User: The target is a putative oxidoreductase from the Terrabacteria group.

Target sequence: MKYALITGASGGLAHNIITAIKDDFFLILTDINPAISDKYNDLPNKLIVVSDLTDKDSINNLFDKILKITDKLDLVIHFAGILEIGSVMEVKVEALETLMQVNLFAVYFINQKAFPLLKKAKGRIIHLSSEYGTLLALPFHSFYTIAKRSIEAYNDSLRREITKFWHQGY

Starting nanobody, numbered sequentially along the chain: QVQLQESGGGLVQAGGSLRLSCAASAAGGKVLIMGWYRQAPGKERAAAAAADSGGGISAADSVKGRFTISRDNAKNTVYLQMNSLKPEDTAVYYCAALINRGNVDTYWGQGTQVTVSS

In silico complex, binder last:
Amino acid sequence: MKYALITGASGGLAHNIITAIKDDFFLILTDINPAISDKYNDLPNKLIVVSDLTDKDSINNLFDKILKITDKLDLVIHFAGILEIGSVMEVKVEALETLMQVNLFAVYFINQKAFPLLKKAKGRIIHLSSEYGTLLALPFHSFYTIAKRSIEAYNDSLRREITKFWHQGY
Amino acid sequence: QVQLQESGGGLVQAGGSLRLSCAASAAGGKVLIMGWYRQAPGKERAAAAAADSGGGISAADSVKGRFTISRDNAKNTVYLQMNSLKPEDTAVYYCAALINRGNVDTYWGQGTQVTVSS
Repeated sequence: MKYALITGASGGLAHNIITAIKDDFFLILTDINPAISDKYNDLPNKLIVVSDLTDKDSINNLFDKILKITDKLDLVIHFAGILEIGSVMEVKVEALETLMQVNLFAVYFINQKAFPLLKKAKGRIIHLSSEYGTLLALPFHSFYTIAKRSIEAYNDSLRREITKFWHQGY
Repeated sequence: QVQLQESGGGLVQAGGSLRLSCAASAAGGKVLIMGWYRQAPGKERAAAAAADSGGGISAADSVKGRFTISRDNAKNTVYLQMNSLKPEDTAVYYCAALINRGNVDTYWGQGTQVTVSS
């Protein structure tokens, strides 16, 4: 059985991707919106966890529940809400902090928590916009260029260090 | 092996039209998302339009009303109809696809040049 963690699971983009992969993966679906439980109640292989990604304890609870059902993750897809960094310069500081928490720090913490499980499955991490709409300018070219490259470089460096550790007998 | 083959670029006068196409050879995979991204000289690559396998489509505000994306799921092919072209639309247009072939990965085409002359 392959396992996929999907953040931002209540959105329209997530729905279409979930529908396309539901027969290939056990789906761990998380969103702050509790309506995801009703929306995906009919999925055969799922764990649904309502999580506030701005709250580290909520992220820890998510992984506590994941570890009760699997010791591996084959896929992590981030659909969490996104605004361009340029647009956020027009908002109040508190809103900016929330956007950075969702777009950068939550992704970092989830990837860090997922890493032992991803390592076991040799899994993938994929970052997508939460919607195709006005946010379809994938952060890769604007505000995600630095974050995505940093996350990729961080993940590659960590994978190399853990791989050295395992080859030495552990 | 996955390949994305783009076609339809070229030189066109302002106000003219072009139609881009991109076919994905997914080799037994499911193509989840296909889209067009463009990079103008001296600029970062930006999304133009995308389509998922469930009929969802999107377009950047700068091209809404002028560009239309369509997708043939049976052929794993996406089309970009570009009308009322402006010199600002001059860019290399890249096809990209998110494909599930056991693992879910992103694939990029080599790009096709679109030049809009004033």

All structures and outcomes are computed rather than measured, with each effect drawn from comparing predicted interfaces.

I'm thinking about K30R for the binder. Worth it?

Expert: Probably not; binding is predicted to fall. In the parent, meaning the best design so far, K30 in CDR1 hydrogen-bonds to the backbone of target A20. Arginine keeps the charge, yet the mutant has no reliable pose, which suggests that charge alone is not enough.

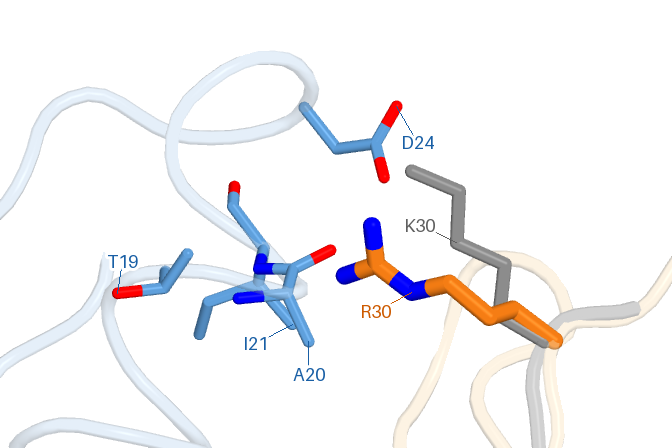
K30R overlaid on the parent's pose near target A20 and D24, with the old side chain gray, the new one orange and target residues blue. Each close-up shows one of several predicted models, with close polar atoms joined by dashes; the text counts only contacts that most of the models share.

User: Does L32D with S53T leave the binder's affinity intact?

Expert: No, predicted affinity drops. Binder L32 rests against target I21, while S53 in CDR2 only grazes target A20. The mutant cannot be placed with confidence. A carboxylate beside isoleucine is a plausible cause, though neither replacement is tested alone.

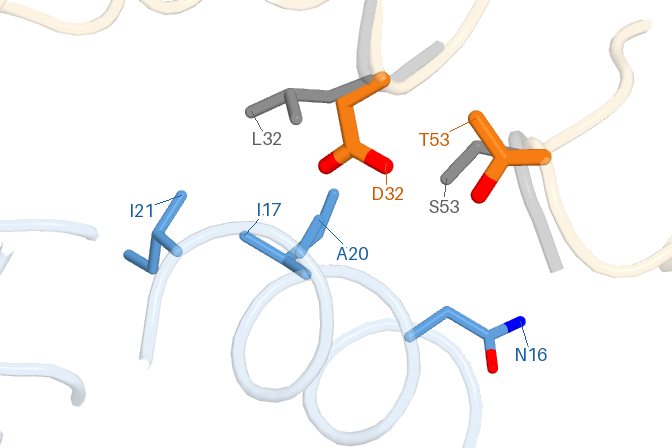
L32D and S53T overlaid on the parent's pose near target A20 and I21.

User: Evaluate I33Y: better binder, worse binder, or equivalent?

Expert: Worse, as modelled. Binder I33 makes a nonpolar contact with target I17. Tyrosine may be too bulky or polar here, but the mutant's pose is too uncertain to tell.

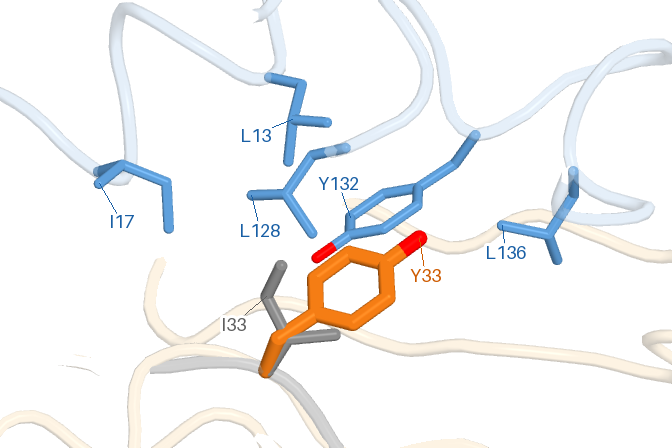
I33Y overlaid on the parent's pose near target L13, I17 and L128.

User: Is S53R with L98Q worth trying?

Expert: Probably not; weaker binding is expected. Binder S53 hardly reaches target A20, but L98 in CDR3 lies against target I126. No dependable pose emerges. Polar glutamine may spoil that hydrophobic contact, although the arginine could also contribute.

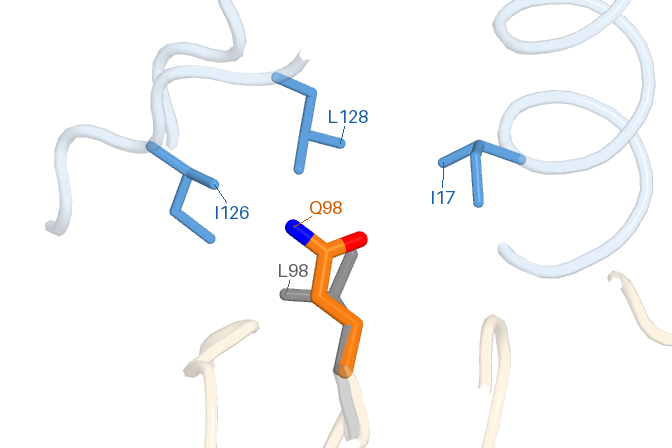
L98Q overlaid on the parent's pose near target I17, I126 and L128.

User: Does affinity survive D52F with D105L?

Expert: No, it is predicted to drop. Binder D52 hydrogen-bonds to target N16, and binder D105 forms a salt bridge with target R124. The mutant's placement is uncertain, but neither hydrophobic side chain could make those bonds.

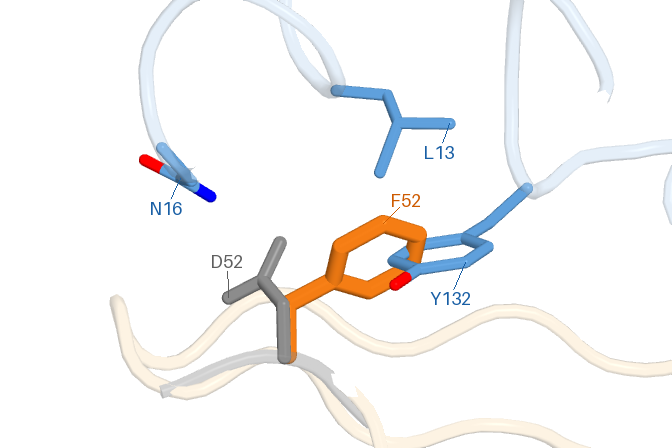
D52F overlaid on the parent's pose near target L13, N16 and Y132.

User: Is G102W better, worse, or equivalent?

Expert: Worse, by prediction. The backbone of binder G102 hydrogen-bonds to target K2, and the mutant has no trustworthy pose. Perhaps CDR3 needs glycine's small size or flexibility here.

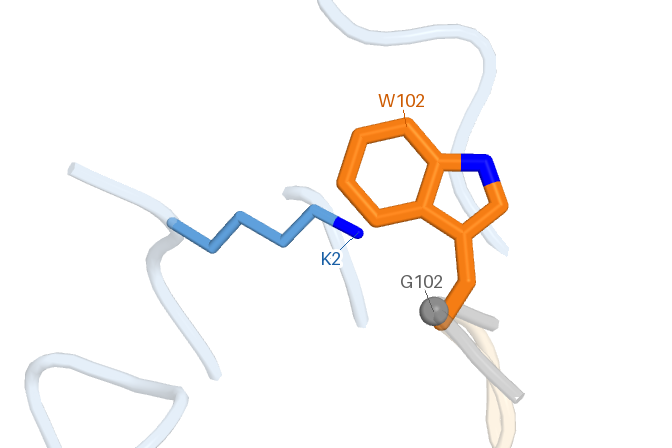
G102W overlaid on the parent's pose near target K2.

User: I'm considering L32F with D52N. Worth it?

Expert: Probably not; modelled binding weakens. Phenylalanine enlarges the side chain meeting target I21, and asparagine removes the charge from the one bonding to target N16. Both look conservative, and without a reliable pose the contacts don't explain the loss.

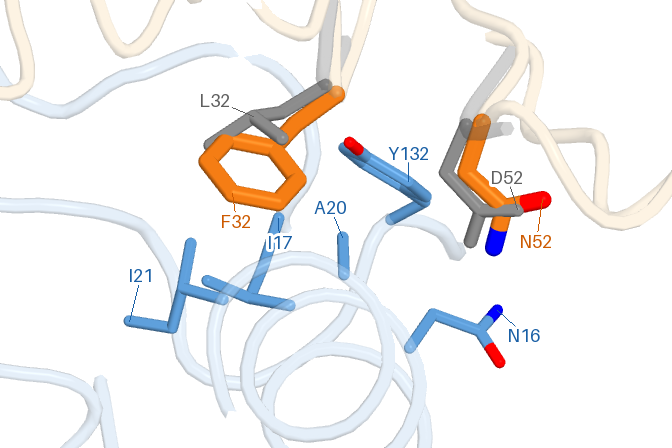
D52N and L32F overlaid on the parent's pose near target N16 and I21.

User: Does N100L leave affinity unchanged?

Expert: No, predicted affinity actually rises a great deal, and this mutant succeeds the starting design as the parent. Binder N100 in CDR3 hydrogen-bonds to target D24. Leucine gives up that bond to sit against target D24 and F25, and the pose shifts. Covering the aromatic ring seems to be worth more than a hydrogen bond for which water competes.

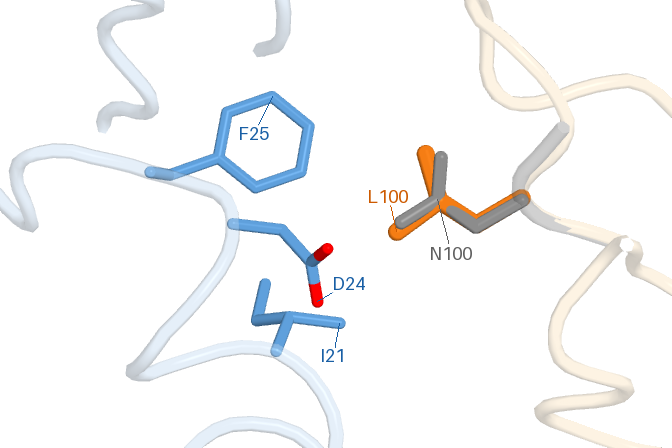
N100L near target I21, D24 and F25, with the old binder overlaid on the new pose.

User: Evaluate K30A with L32Q: better, worse, or equivalent?

Expert: Far worse, as predicted from the models. In this parent, binder K30 both bonds to the backbone of target A20 and forms a salt bridge with target D24, while binder L32 still meets target I21. The mutant has no convincing pose. Alanine cannot make lysine's bonds and glutamine is a poor partner for isoleucine, so both may cost something.

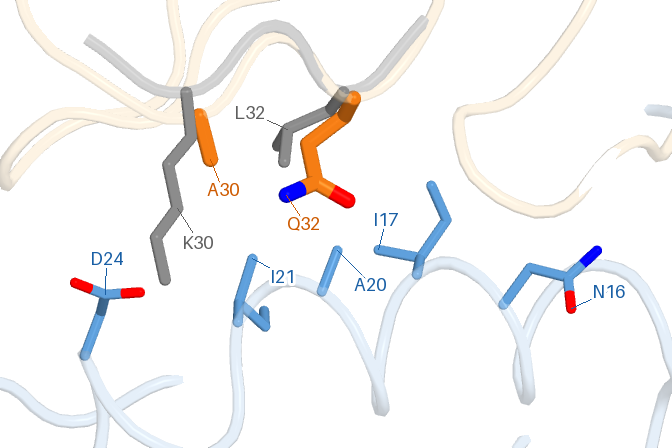
K30A and L32Q overlaid on the parent's pose near target A20, I21 and D24.

User: Would S58G be worth it?

Expert: Not for binding; essentially no change is expected, so the parent stays. S58 in CDR2 lies against target Y132, whereas glycine only brushes target S130 and Y132. The serine apparently contributes little.

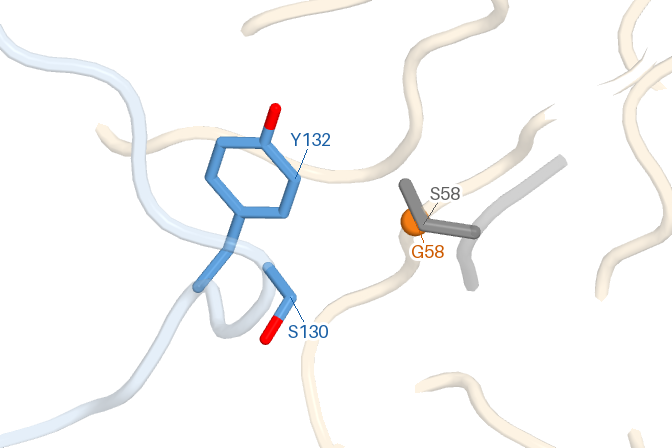
S58G near target S130 and Y132.

User: Does A96W leave affinity as it is?

Expert: No, computed affinity increases, making this the new parent. Binder A96 has no steady target contact, but tryptophan reaches target L135 and A137, plausibly filling unused space. The pose also shifts: binder L100 meets target I21, binder V104 meets target F25, and binder N103 hydrogen-bonds to the backbone of target D74. Binder K30 loses its salt bridge, so the gain may reflect the whole rearrangement.

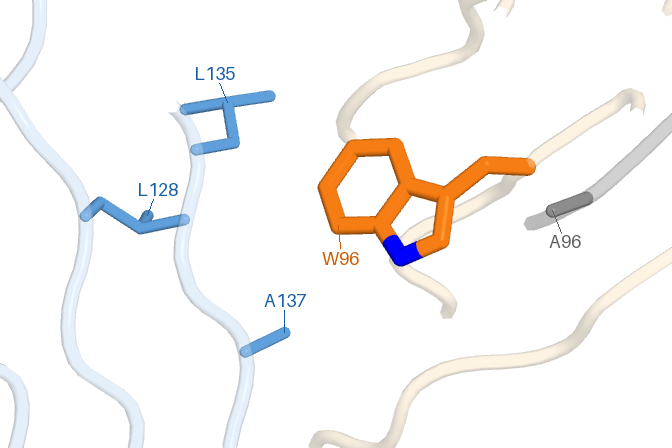
A96W near target L128, L135 and A137.

User: How does G54L with S58Y compare: better, worse, or equivalent?

Expert: Better, by prediction, and both replacements carry forward. Binder G54 only skims target N16, while leucine presses against N16 and T19 on that helix. Binder Y58 loses a hydrogen bond that serine makes in this parent to the backbone of target G133, but keeps contact with target Y132 and adds L13. Elsewhere, framework A47 meets target Y132, and binder L100 leaves target I21. Extra buried surface probably helps, though the credit cannot be divided.

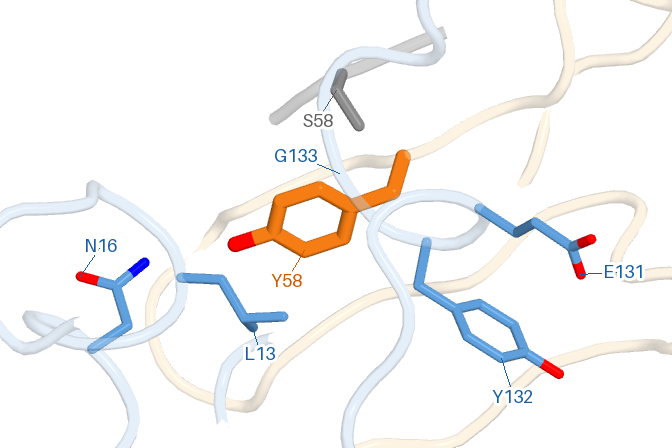
S58Y near target L13, Y132 and G133.

User: I'm thinking about Y58A with W96A. Worth it?

Expert: Probably not; binding is predicted to fall. In the parent, both binder rings touch target Y132, and Y58 also covers target L13. The alanines scarcely reach target S130 and L135. Binder I33 and Y37 gain contacts with target L135, apparently too little to offset losing both rings.

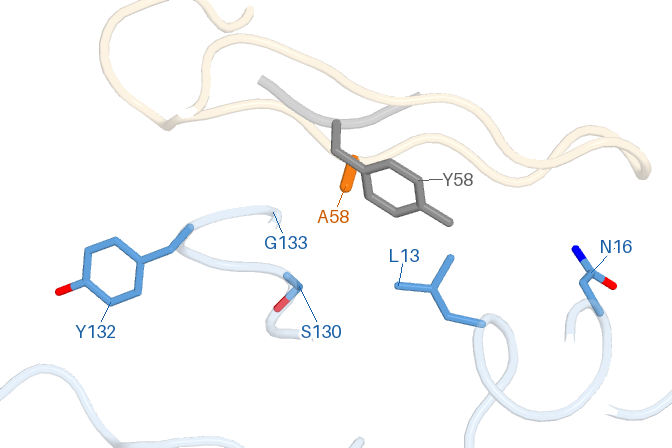
Y58A near target L13, S130 and Y132.

User: Does I33L with T106P leave affinity unchanged?

Expert: No, modelled affinity increases, and this becomes the parent. Binder L33 keeps isoleucine's contact with target L128 but trades target I17 for L13. Binder T106 has no steady partner, whereas proline lies against target A137 and might stiffen CDR3. Framework Y37 now touches target L135 and hydrogen-bonds to its backbone, and binder N103 meets target R124. Either replacement, or both, could be responsible.

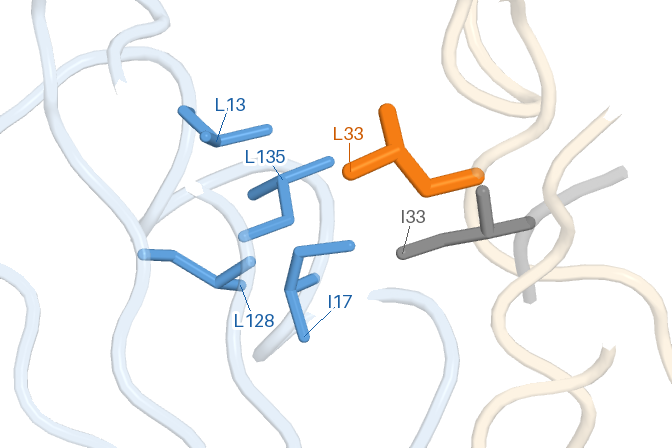
I33L near target L13, I17 and L128.

User: Evaluate Y58K: better, worse, or equivalent?

Expert: Worse, as computed. Binder Y58 covers target L13, while lysine only grazes target S130 and E131. The pose shifts, and although binder L33 gains target I17, binder Y37 and P106 lose target L135 and A137 respectively. The ring probably suits the nonpolar leucine better than a flexible, charged chain does.

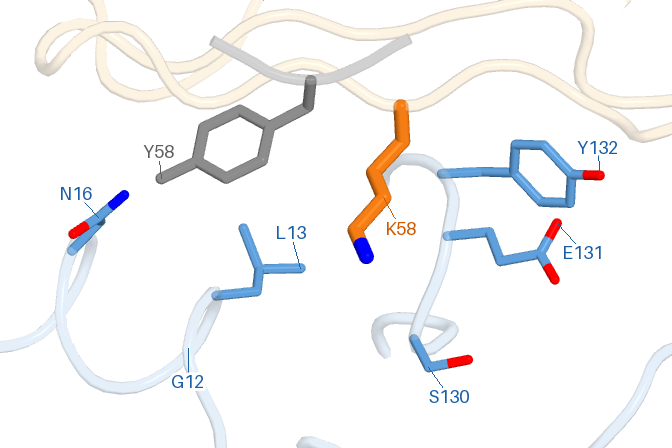
Y58K near target L13, S130 and E131.

User: Is L54I worth a try?

Expert: Probably not; weaker binding is expected. Binder L54 spans target N16 and T19, but isoleucine keeps only N16. The two are the same size, so shape is the likely reason: isoleucine branches closer to the backbone.

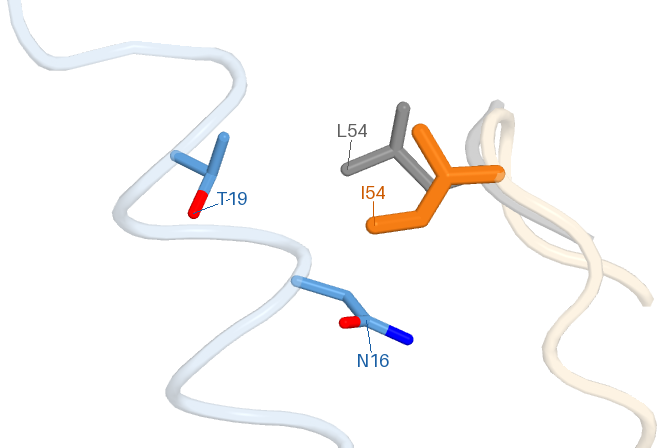
L54I near target N16 and T19.

User: Does K30W with V104S leave affinity intact?

Expert: No, predicted affinity drops sharply. In the parent, binder K30 bonds to the backbone of target A20 and again pairs with target D24, while binder V104 nestles among target F25, L75 and I126. The mutant cannot be placed reliably. Tryptophan cannot form the salt bridge and serine offers little to a hydrophobic cluster, so either could underlie the loss.

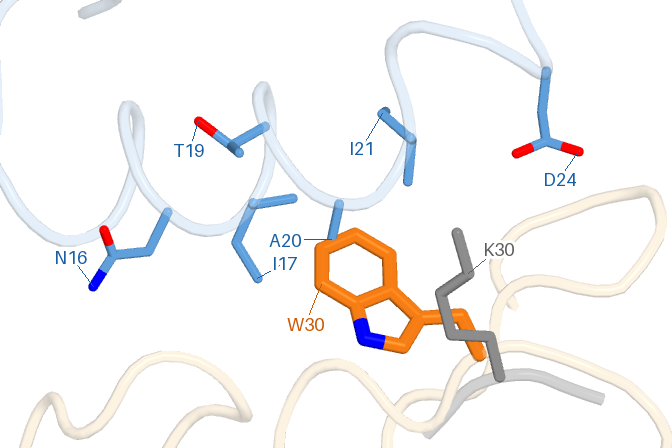
K30W overlaid on the parent's pose near target A20 and D24.

User: Which design comes out best, and what does this target want?

Expert: The best carries I33L, G54L, S58Y, A96W, N100L and T106P. It is predicted to bind far better than the start, with a confidently modelled interface.

Final sequence: QVQLQESGGGLVQAGGSLRLSCAASAAGGKVLLMGWYRQAPGKERAAAAAADSLGGIYAADSVKGRFTISRDNAKNTVYLQMNSLKPEDTAVYYCWALILRGNVDPYWGQGTQVTVSS

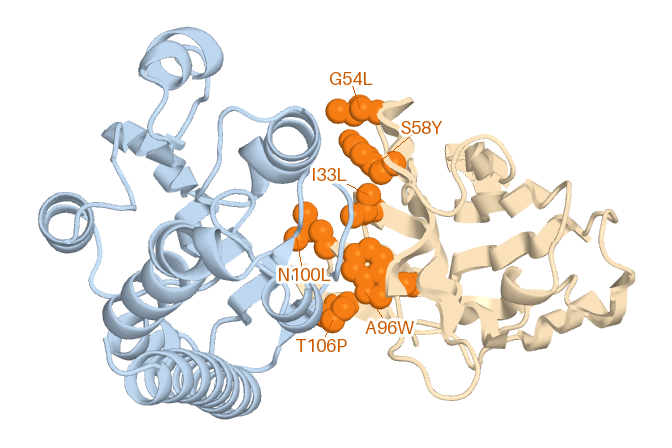
The final complex, with the target pale blue, the binder pale orange and side chains that differ from the start as orange spheres.

The predictions favor broad nonpolar contact. In CDR3, that means leucine at 100 against target F25 and tryptophan at 96 near target L135, each supported by a single replacement, with binder L98 and V104 retained around target I126. In CDR2, they favor leucine at 54 across target N16 and T19, and tyrosine at 58 on target L13. Aliphatic side chains appear to suit binder positions 32 and 33, though L33 and P106 are supported only as a pair.

They also favor keeping the binder's polar anchors: K30 with target A20 and D24, D52 with target N16, and D105 with target R124, although the aspartates are only ever changed in double mutants.

They argue against arginine at binder position 30, tyrosine at 33, isoleucine at 54, lysine at 58 and tryptophan at 102. Less directly, the double mutants caution against polar side chains at 32, 98 and 104, which face hydrophobic parts of the target.